The target, bacteriophage N4 receptor outer membrane subunit from Planctomycetota (possibly a single domain): MSDDQQNPDQMYDAANALKDAGDLEGAVEALFKVLEVDPDHLHANMALGVHLQKLGRLDESIKHAVRVTEIQPDDPFSFTQLSVIYQRCGRIPEAEDAMAQAHVLQGRPASTGQPDSSQHAGGGNG

The starting antibody Fv, heavy and light variable domains: VH: QVQLVQSGAEVKKPGASVKVSCKASGYTFTVYHINWVRQAPGQGLEWMGEILFKVGLTYYDEKFQGRVTMTRDTSISTAYMELSRLRSDDTAVYYCARDDGPKDTGFDYWGQGTTVTVSS VL: DIQMTQSPSFLSASVGDRVTITCRASQSIEKDLAWYQQKPEKAPKRLIYKASTLDSGVPSRFSGSGSGTEFTLTISSLQPEDFATYYCQQYHDNTKTFGQGTKLEIK

The predicted pose of the binder on its target:
């Protein structure tokens, strides 16, 4: 009670309690406040990706799903989530590229140092 | 010191393509996004798209979908923007700009701009 | 897309004046707003990010305020080097939209 410092993990827990109570819009507002303290808070970005998609705020959902891939660039599931969100936004080439990146990560030994399959990345017909 | 240096001015005919480069220095290049913004003469700033530099994934504004391709070469810290099927209203200055993704603060550094003139 | 609307589009003022430029978003962007200054034939320069945080090296006569949908840039005492075009930009979603700009001219 004497410590009033903002702890982003405790703030995240409070935001999740709002979601569990059925207040999805309030949860999103609280999660944005988590990001004011810690902009790359993993769980807050993951939750915003999911909640904003459920609320139909798809372009905002995309931003946070992209941020998760930056926080965890070696996690194939972050790219699978990004692919799903891109697809729901009607961004089909981007969704295909994100899924290809997820598959590259699933098929590689950890910490290889080898180049990824960058020929599947990129949304253009270059 | 952070620096984004772009390739030189281009004059193109309608129907051609242009490829502009943006070489980055002075920071950990793979941590940031590169965004492309254009400005037609006397007009405002128009965001075109971004590339996530480490993995090469892109996101384009729908206006440019199908005509723009953004790529990068991590070995020389360089991003590229290619615009195809050029027409006269593509005449603009094209900027690259660094997006501070981890800090989420907008575009903190900009290239000097590349003038692309499309004329018959 | 989140639409960003600046007002005024043109502003005529004298050295020493206090000026205010407004930017409105079509939906809440929290504090995910930056202000840029652009002089003729130069790249834009970021002045402010997160609505109110002054970038390094930017004079203290510049300030920003707002959250949600309405934001302001204030120049408390206009200097000759401040005559430029000013842009707001949202980075709340992945479309990174700019306002149309405000050209600030000497009266």
């Amino acid at each position: 009670m004497s410590d009033d410092q903002q702890n982003p993990d405790q703030m995240y827990d409070a935001a999740n309690a709002l979601k569990d109570a059925g207040d999805l819009e309030g949860a999103v507002e609280a999660l944005f406040k988590v990001l004011e303290v810690d902009p790359d808070h993993l769980h807050a970005n993951m939750a915003l990706g999911v909640h904003l998609q459920k609320l139909g705020r798809l372009d905002e959902s995309i931003k946070h799903a992209v941020r998760v891939t930056e926080i965890q660039p070696d996690d194939p599931f972050s790219f699978t989530q990004l692919s799903v969100i891109y697809q729901r936004c009607g961004r089909i080439p981007e969704a295909e590229d994100a899924m290809a990146q997820a598959h590259v990560l699933q098929g590689r030994p950890a910490s290889t140092g080898q180049p990824d399959s960058s020929q599947h990345a990129g949304g253009g017909n270059g | 010191q952070v620096q984004l240096v772009q390739s030189g001015a281009e004059v193109k005919k309608p129907g051609a393509s242009v490829k502009v480069s943006c070489k980055a220095s002075g920071y950990t290049f793979t941590v940031y996004h590169i965004n492309w913004v254009r400005q037609a003469p006397g007009q405002g700033l128009e965001w075109m798209g971004e590339i996530l530099f480490k993995v090469g994934l892109t996101y384009y504004d729908e206006k440019f979908q199908g005509r723009v391709t953004m790529t990068r070469d991590t070995s020389i810290s360089t991003a590229y923007m290619e615009l195809s099927r050029l027409r006269s209203d593509d005449t603009a200055v094209y900027y690259c700009a660094r997006d501070d993704g981890p800090k989420d603060t907008g575009f903190d550094y900009w290239g000097q701009g590349t003038t692309v003139t499309v004329s018959s | 897309d989140i639409q960003m609307t600046q007002s005024p589009s043109f502003l005529s003022a004298s050295v020493g004046d206090r000026v205010t430029i407004t930017c409105r978003a079509s939906q809440s962007i929290e504090k995910d707003l930056a202000w840029y200054q652009q002089k003729p034939e130069k790249a834009p320069k970021r002045l402010i990010y997160k609505a109110s945080t002054l970038d390094s090296g930017v004079p203290s006569r510049f300030s920003g305020s707002g959250s949600g949908t309405e934001f302001t840039l204030t120049i408390s005492s206009l200097q000759p080097e401040d005559f430029a075009t000013y842009y707001c930009q949202q980075y709340h979603d992945n479309t990174k939209t700019f306002g149309q700009g405000t050209k600030l001219e000497i009266k």

The site was largely helical. The light chain met target Phe32, Lys63 and the acidic Glu36, Asp59 and Glu60. The heavy chain covered a charged stretch around target Arg67 and Glu70, extending to Phe79, Tyr86 and Arg91.

Binder residues are labelled heavy or light, and numbering is sequential along each chain, not by an antibody scheme. All structures and binding effects were computed, not measured in a laboratory. Each variant was compared with its parent, the best design up to that point.

## Variant 1: light K31L

Against the parent, light K31L lost heavily on predicted affinity. Light Lys31, in CDR-L1, had only grazed target Glu36, yet with leucine the complex could not be placed reliably. A positive charge near that acid may have mattered, but so faint a contact did not explain so large a loss. Lysine stayed.

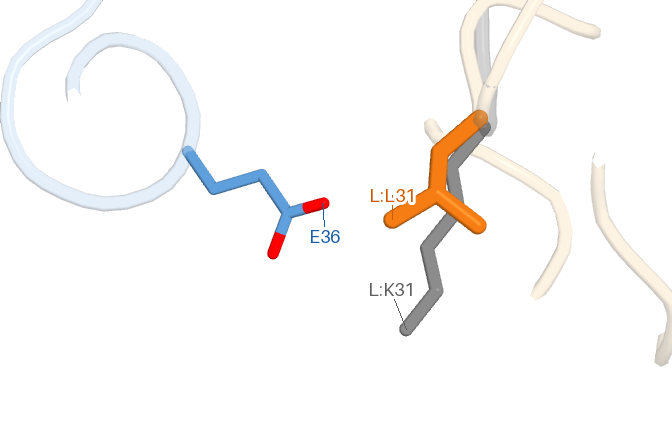
Light K31L laid onto the parent's pose near target Glu36, with the old side chain gray, the new one orange and target residues blue. Dashes in these pictures mark polar contacts in a single prediction; the text counts only contacts that most of the models share.

## Variant 2: heavy T58Q

For heavy T58Q, predicted binding moved sharply downward. Heavy Thr58, in CDR-H2, had brushed target Tyr86, Glu94, Gly122 and Gly123, while the variant gave no dependable binding geometry. The short, branched threonine may have supported the local backbone in a way glutamine could not, and it was retained.

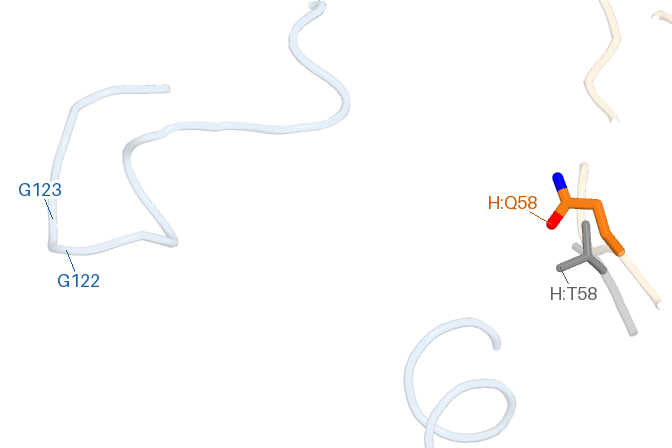
Heavy T58Q beside target Gly122 and Gly123.

## Variant 3: heavy Y59H

The heavy Y59H variant was predicted to bind better and became the parent. In CDR-H2, tyrosine had hydrogen-bonded to target Asp59 and Arg91 and rested against Tyr86 and Arg91. Histidine instead hydrogen-bonded to target Tyr86. The antibody shifted, bringing light Asn94 against target Asp59 while heavy Leu57 lost some packing. The smaller polar ring may have allowed a better overall fit.

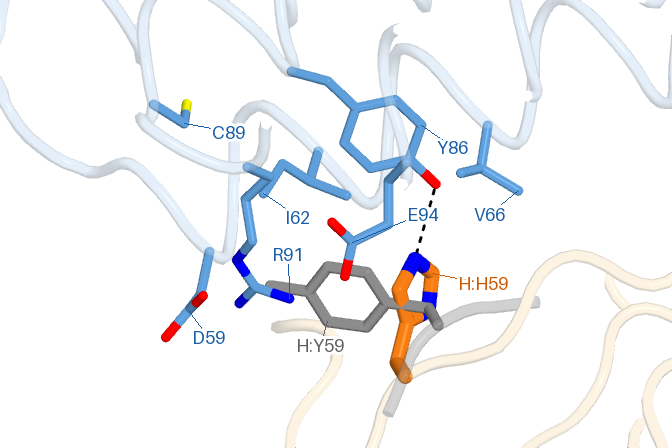
Heavy Y59H among target residues including Asp59, Ile62, Tyr86 and Arg91.

## Variant 4: heavy F53R

With heavy F53R, predicted binding improved greatly, and the mutation was carried forward. The CDR-H2 phenylalanine had made no consistent contact, whereas arginine lay against target Glu70 and formed a salt bridge with it. As the pose shifted, heavy Lys54 also reached that glutamate. Pairing with the acid apparently outweighed both the new arginine's proximity to target Arg67 and the loss of heavy Asp104's salt bridge to that residue.

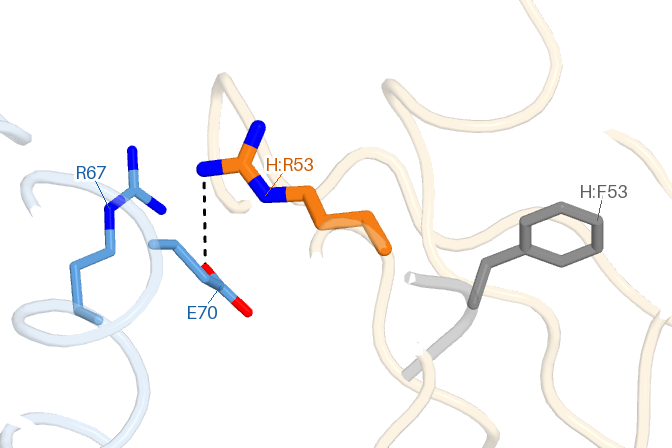
Heavy F53R with target Arg67 and Glu70.

## Variant 5: heavy I51H

Compared with the parent, heavy I51H lost on modelled affinity and was dropped. Neither residue at this CDR-H2 position contacted the target consistently. The pose nevertheless moved, separating heavy Lys54 from target Glu70 and heavy Leu57 from target Phe79. Isoleucine may have braced the loop from within, a role poorly suited to a polar ring.

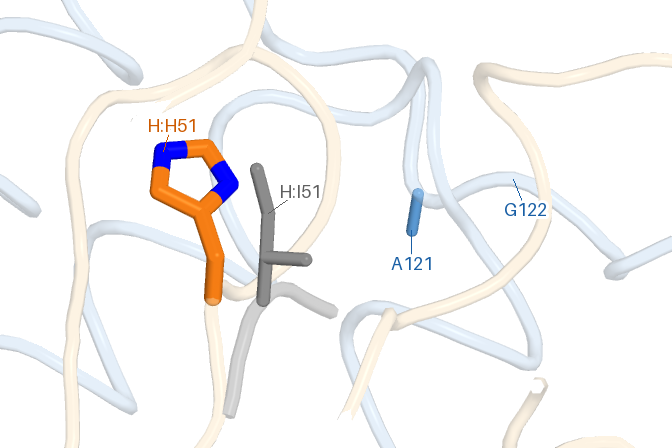
Heavy I51H, shown with target Ala121 and Gly122.

## Variant 6: heavy V55T, heavy G101I, light Y91D

For heavy V55T, heavy G101I and light Y91D together, the predicted direction of binding was downward. Heavy Thr55 kept valine's packing against target Phe79 and Gln101 and added a backbone hydrogen bond to the latter. In CDR-H3, heavy Ile101 only skimmed target Arg67, losing glycine's backbone hydrogen bond. In CDR-L3, light Asp91 kept its backbone bond to target Lys63 and added a salt bridge.

Elsewhere, heavy His59 and Tyr60 lost contacts with target Arg91. New polar contacts were thus no guarantee of a gain, although no single mutation could be blamed. None was kept.

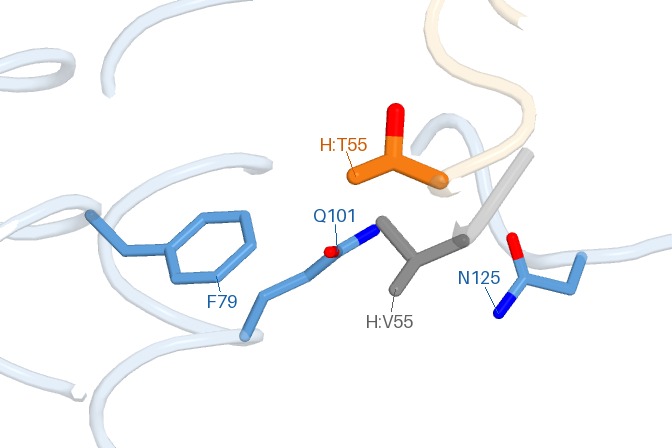
Heavy V55T near target Phe79, Gln101 and Asn125.

## Variant 7: heavy I51Y

The heavy I51Y variant was expected to bind worse. Like isoleucine, tyrosine made no lasting target contact, and heavy Lys54 even gained a hydrogen bond to the backbone of target Glu70. The contacts did not explain the loss, but both rings tried here fared poorly, consistent with a structural role for isoleucine, which stayed.

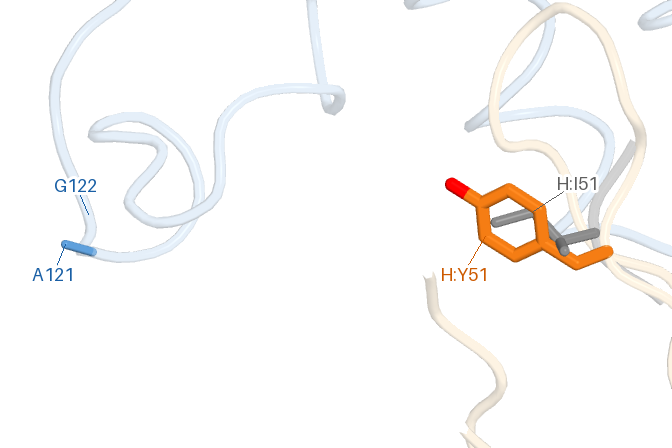
Heavy I51Y, shown with target Ala121 and Gly122.

## Variant 8: light Y91W

With light Y91W, predicted binding held steady, so the parent was unchanged. Tryptophan preserved tyrosine's hydrogen bond to target Lys63 despite a shift in pose. That bond came from the antibody's backbone, which probably explained why one large aromatic side chain could stand in for another.

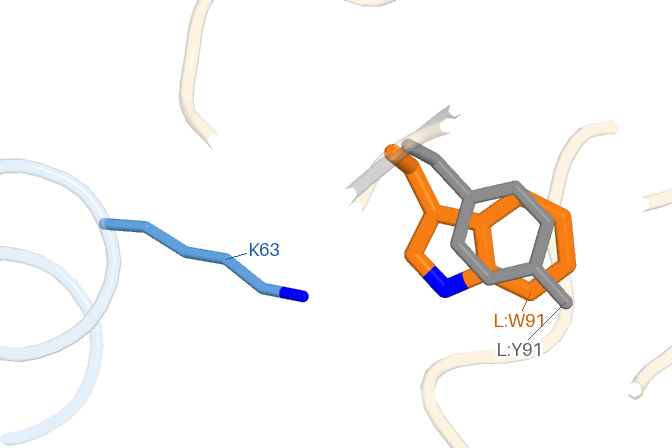
Light Y91W next to target Lys63.

## Variant 9: light E30Y, D93S and N94A

Against the parent, the variant combining light E30Y, D93S and N94A won on predicted affinity, and all were carried forward. In CDR-L1, light Glu30 had touched target Phe32 while sitting near the like-charged Glu36. Tyrosine hydrogen-bonded to that acid and spread across target Phe32 and Lys33. In CDR-L3, light Ser93 similarly replaced an acid facing target Asp59 with a hydrogen bond. Light Ala94 kept asparagine's backbone-to-backbone bond with target Asp59 and nestled against Ile62 and Lys63.

In the adjusted pose, light Lys31 formed a salt bridge with target Glu36, and light Thr95 hydrogen-bonded to target Asp59. Relief of charge repulsion was a plausible reason for the gain, but the mutations' individual shares were unknown.

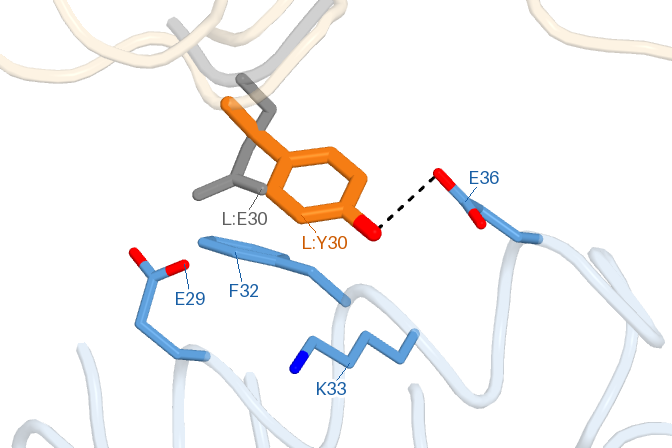
Light E30Y with target Glu29, Phe32, Lys33 and Glu36.

## Variant 10: heavy G101E

Heavy G101E sent predicted binding downward. Glutamate exchanged glycine's backbone hydrogen bond to target Arg67 for a salt bridge, but also put negative charge near target Glu70. Light Tyr30 and Lys31 lost their contacts with target Glu36 as well. Isoleucine here had also lost the backbone bond, suggesting that the loop's conformation favored glycine, which remained.

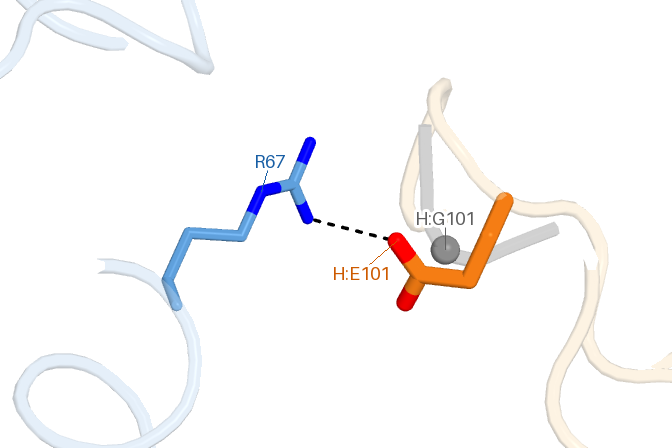
Heavy G101E beside target Arg67.

## Variant 11: light H92Y

The light H92Y variant was computed to bind worse and was set aside. In CDR-L3, tyrosine reproduced histidine's contacts with target Phe32 and Glu60 and added a backbone hydrogen bond to Lys63. However, the antibody moved, breaking hydrogen bonds from heavy His33 to target Glu70 and from light Tyr30 to target Glu36. Accommodating the larger ring may have cost more elsewhere than it gained locally.

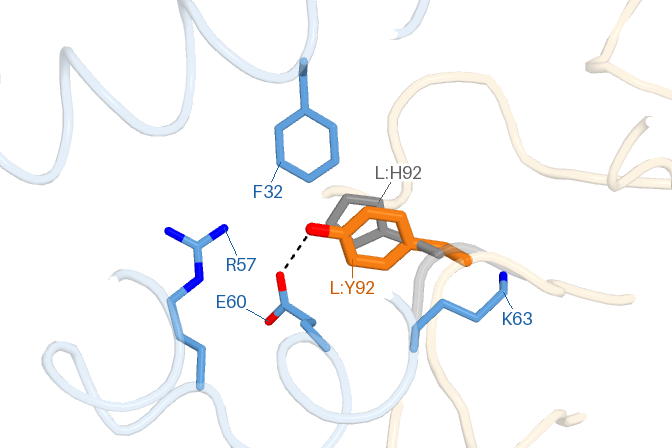
Light H92Y among target Phe32, Arg57, Glu60 and Lys63.

## Variant 12: light Y30F

The takeaway for light Y30F was that predicted binding held steady. Lacking the hydroxyl, phenylalanine lost the hydrogen bond to target Glu36 but lay against Glu29, Phe32, Lys33 and Glu36. That bond therefore seemed dispensable. The parent kept tyrosine.

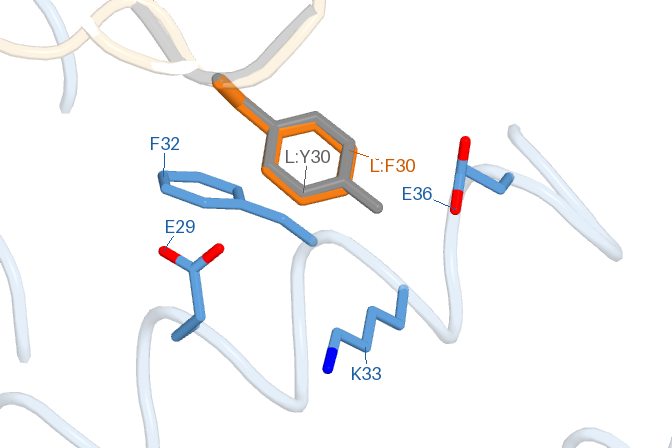
Light Y30F with target Glu29, Phe32, Lys33 and Glu36.

## Variant 13: light Y30V

Light Y30V tied with the parent on modelled affinity and was not adopted. Valine touched only target Phe32, and light Lys31 lost its salt bridge to target Glu36. Since tyrosine, phenylalanine and valine performed alike, an uncharged side chain reaching target Phe32 appeared sufficient.

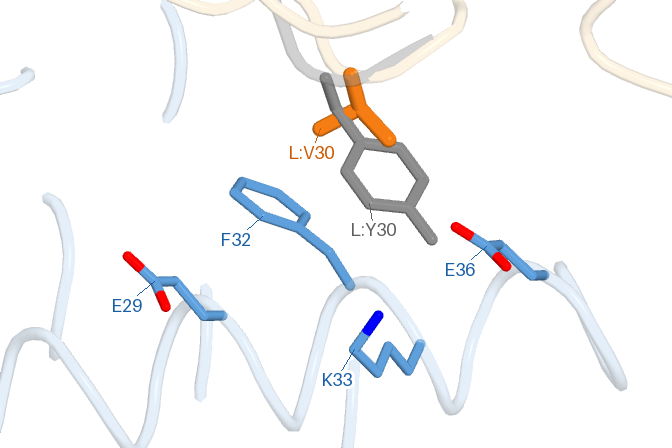
Light Y30V with target Glu29, Phe32, Lys33 and Glu36.

## Variant 14: heavy V55W

For heavy V55W, predicted binding showed no clear movement. Tryptophan kept valine's contacts with target Phe79 and Gln101, extended to Pro73 and Leu105, and hydrogen-bonded to the proline's backbone. There seemed to be room for bulk here, but the extra contact brought no evident benefit, and valine stayed.

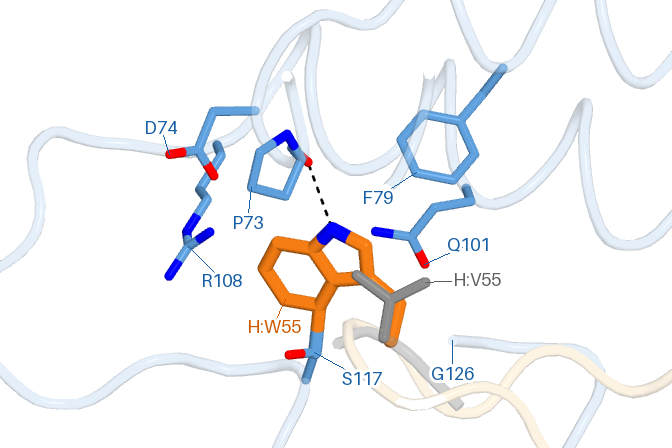
Heavy V55W among target residues including Pro73, Phe79 and Gln101.

## Variant 15: heavy L57Y

The heavy L57Y variant was predicted to bind less well. In CDR-H2, leucine had packed against target Phe79 and Asp97, whereas tyrosine met Phe79 and Gln101. Heavy His59 lost contact with target Ile62, and heavy Gln65 lost its hydrogen bond to target Glu94. The longer, rigid side chain may have unsettled nearby packing. Leucine was retained.

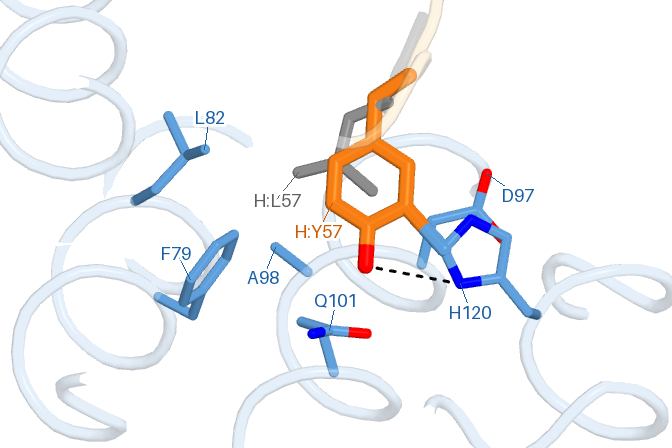
Heavy L57Y among target residues including Phe79, Asp97 and Gln101.

## Variant 16: light S93K

With light S93K, predicted binding deteriorated. Lysine still lay against target Asp59 and Glu60, but formed no salt bridge and gave up serine's hydrogen bond to Asp59. Heavy His33 and His59 also lost contacts. A short, well-placed hydroxyl apparently suited this acidic patch better than a long, positively charged chain, and serine stayed.

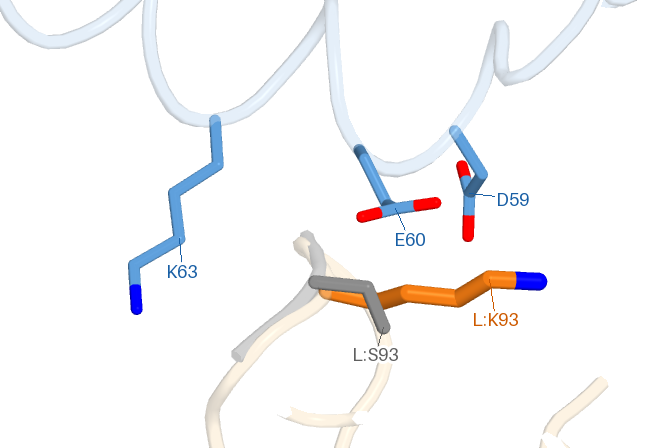
Light S93K near target Asp59, Glu60 and Lys63.

## Variant 17: light A94L

Against the parent, light A94L lost on computed affinity and was discarded. Leucine preserved the backbone bond with target Asp59, but its packing moved from target Ile62 and Lys63 to Asp59 and Ile62. The pose changed, and heavy His33, Leu57 and His59 all lost contacts. Extra bulk here probably nudged the heavy chain out of position.

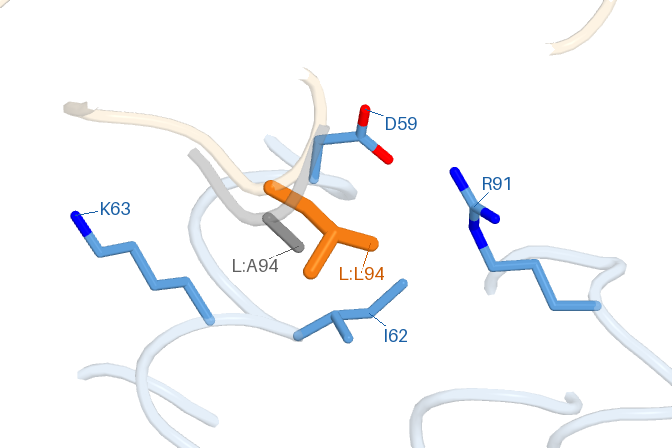
Light A94L among target Asp59, Ile62, Lys63 and Arg91.

## What the predictions favored

The best design was variant 9, carrying heavy F53R and Y59H with light E30Y, D93S and N94A. It was predicted to bind far better than the start, with a confidently modelled interface.

Its sequence: VH: QVQLVQSGAEVKKPGASVKVSCKASGYTFTVYHINWVRQAPGQGLEWMGEILRKVGLTHYDEKFQGRVTMTRDTSISTAYMELSRLRSDDTAVYYCARDDGPKDTGFDYWGQGTTVTVSS VL: DIQMTQSPSFLSASVGDRVTITCRASQSIYKDLAWYQQKPEKAPKRLIYKASTLDSGVPSRFSGSGSGTEFTLTISSLQPEDFATYYCQQYHSATKTFGQGTKLEIK

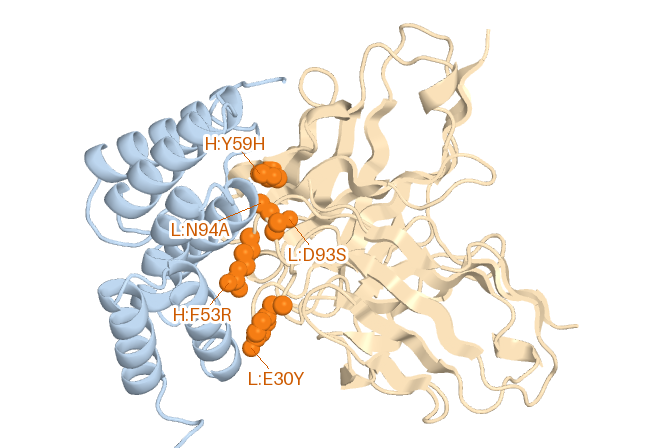
The whole final complex, with the target pale blue, the binder pale orange and side chains that differ from the start as orange spheres.

On the heavy chain, the predictions favored arginine at 53 to pair with target Glu70, which heavy His33 also engaged, and compact, polar histidine at 59 beside target Tyr86. Hydrophobic residues at heavy 55 and 57 covered target Phe79, with 55 tolerating tryptophan but 57 preferring leucine to tyrosine. Heavy Gly101 offered its backbone to target Arg67, and heavy Asp104 paired with target Lys63.

On the light chain, they favored uncharged residues at 30, 93 and 94: an aromatic or valine against target Phe32, serine bonding to target Asp59, and small alanine beside target Ile62, respectively. Light 91 accepted tyrosine or tryptophan, while light 92 preferred histidine to tyrosine.

The predictions argued most strongly against light K31L and heavy T58Q, although both positions began with only faint contacts. They also disfavored rings at heavy 51, glutamate at heavy 101, long side chains at light 93 and 94, and probably acids facing the target's own acids. An added contact was worth pursuing only when the interface as a whole benefited.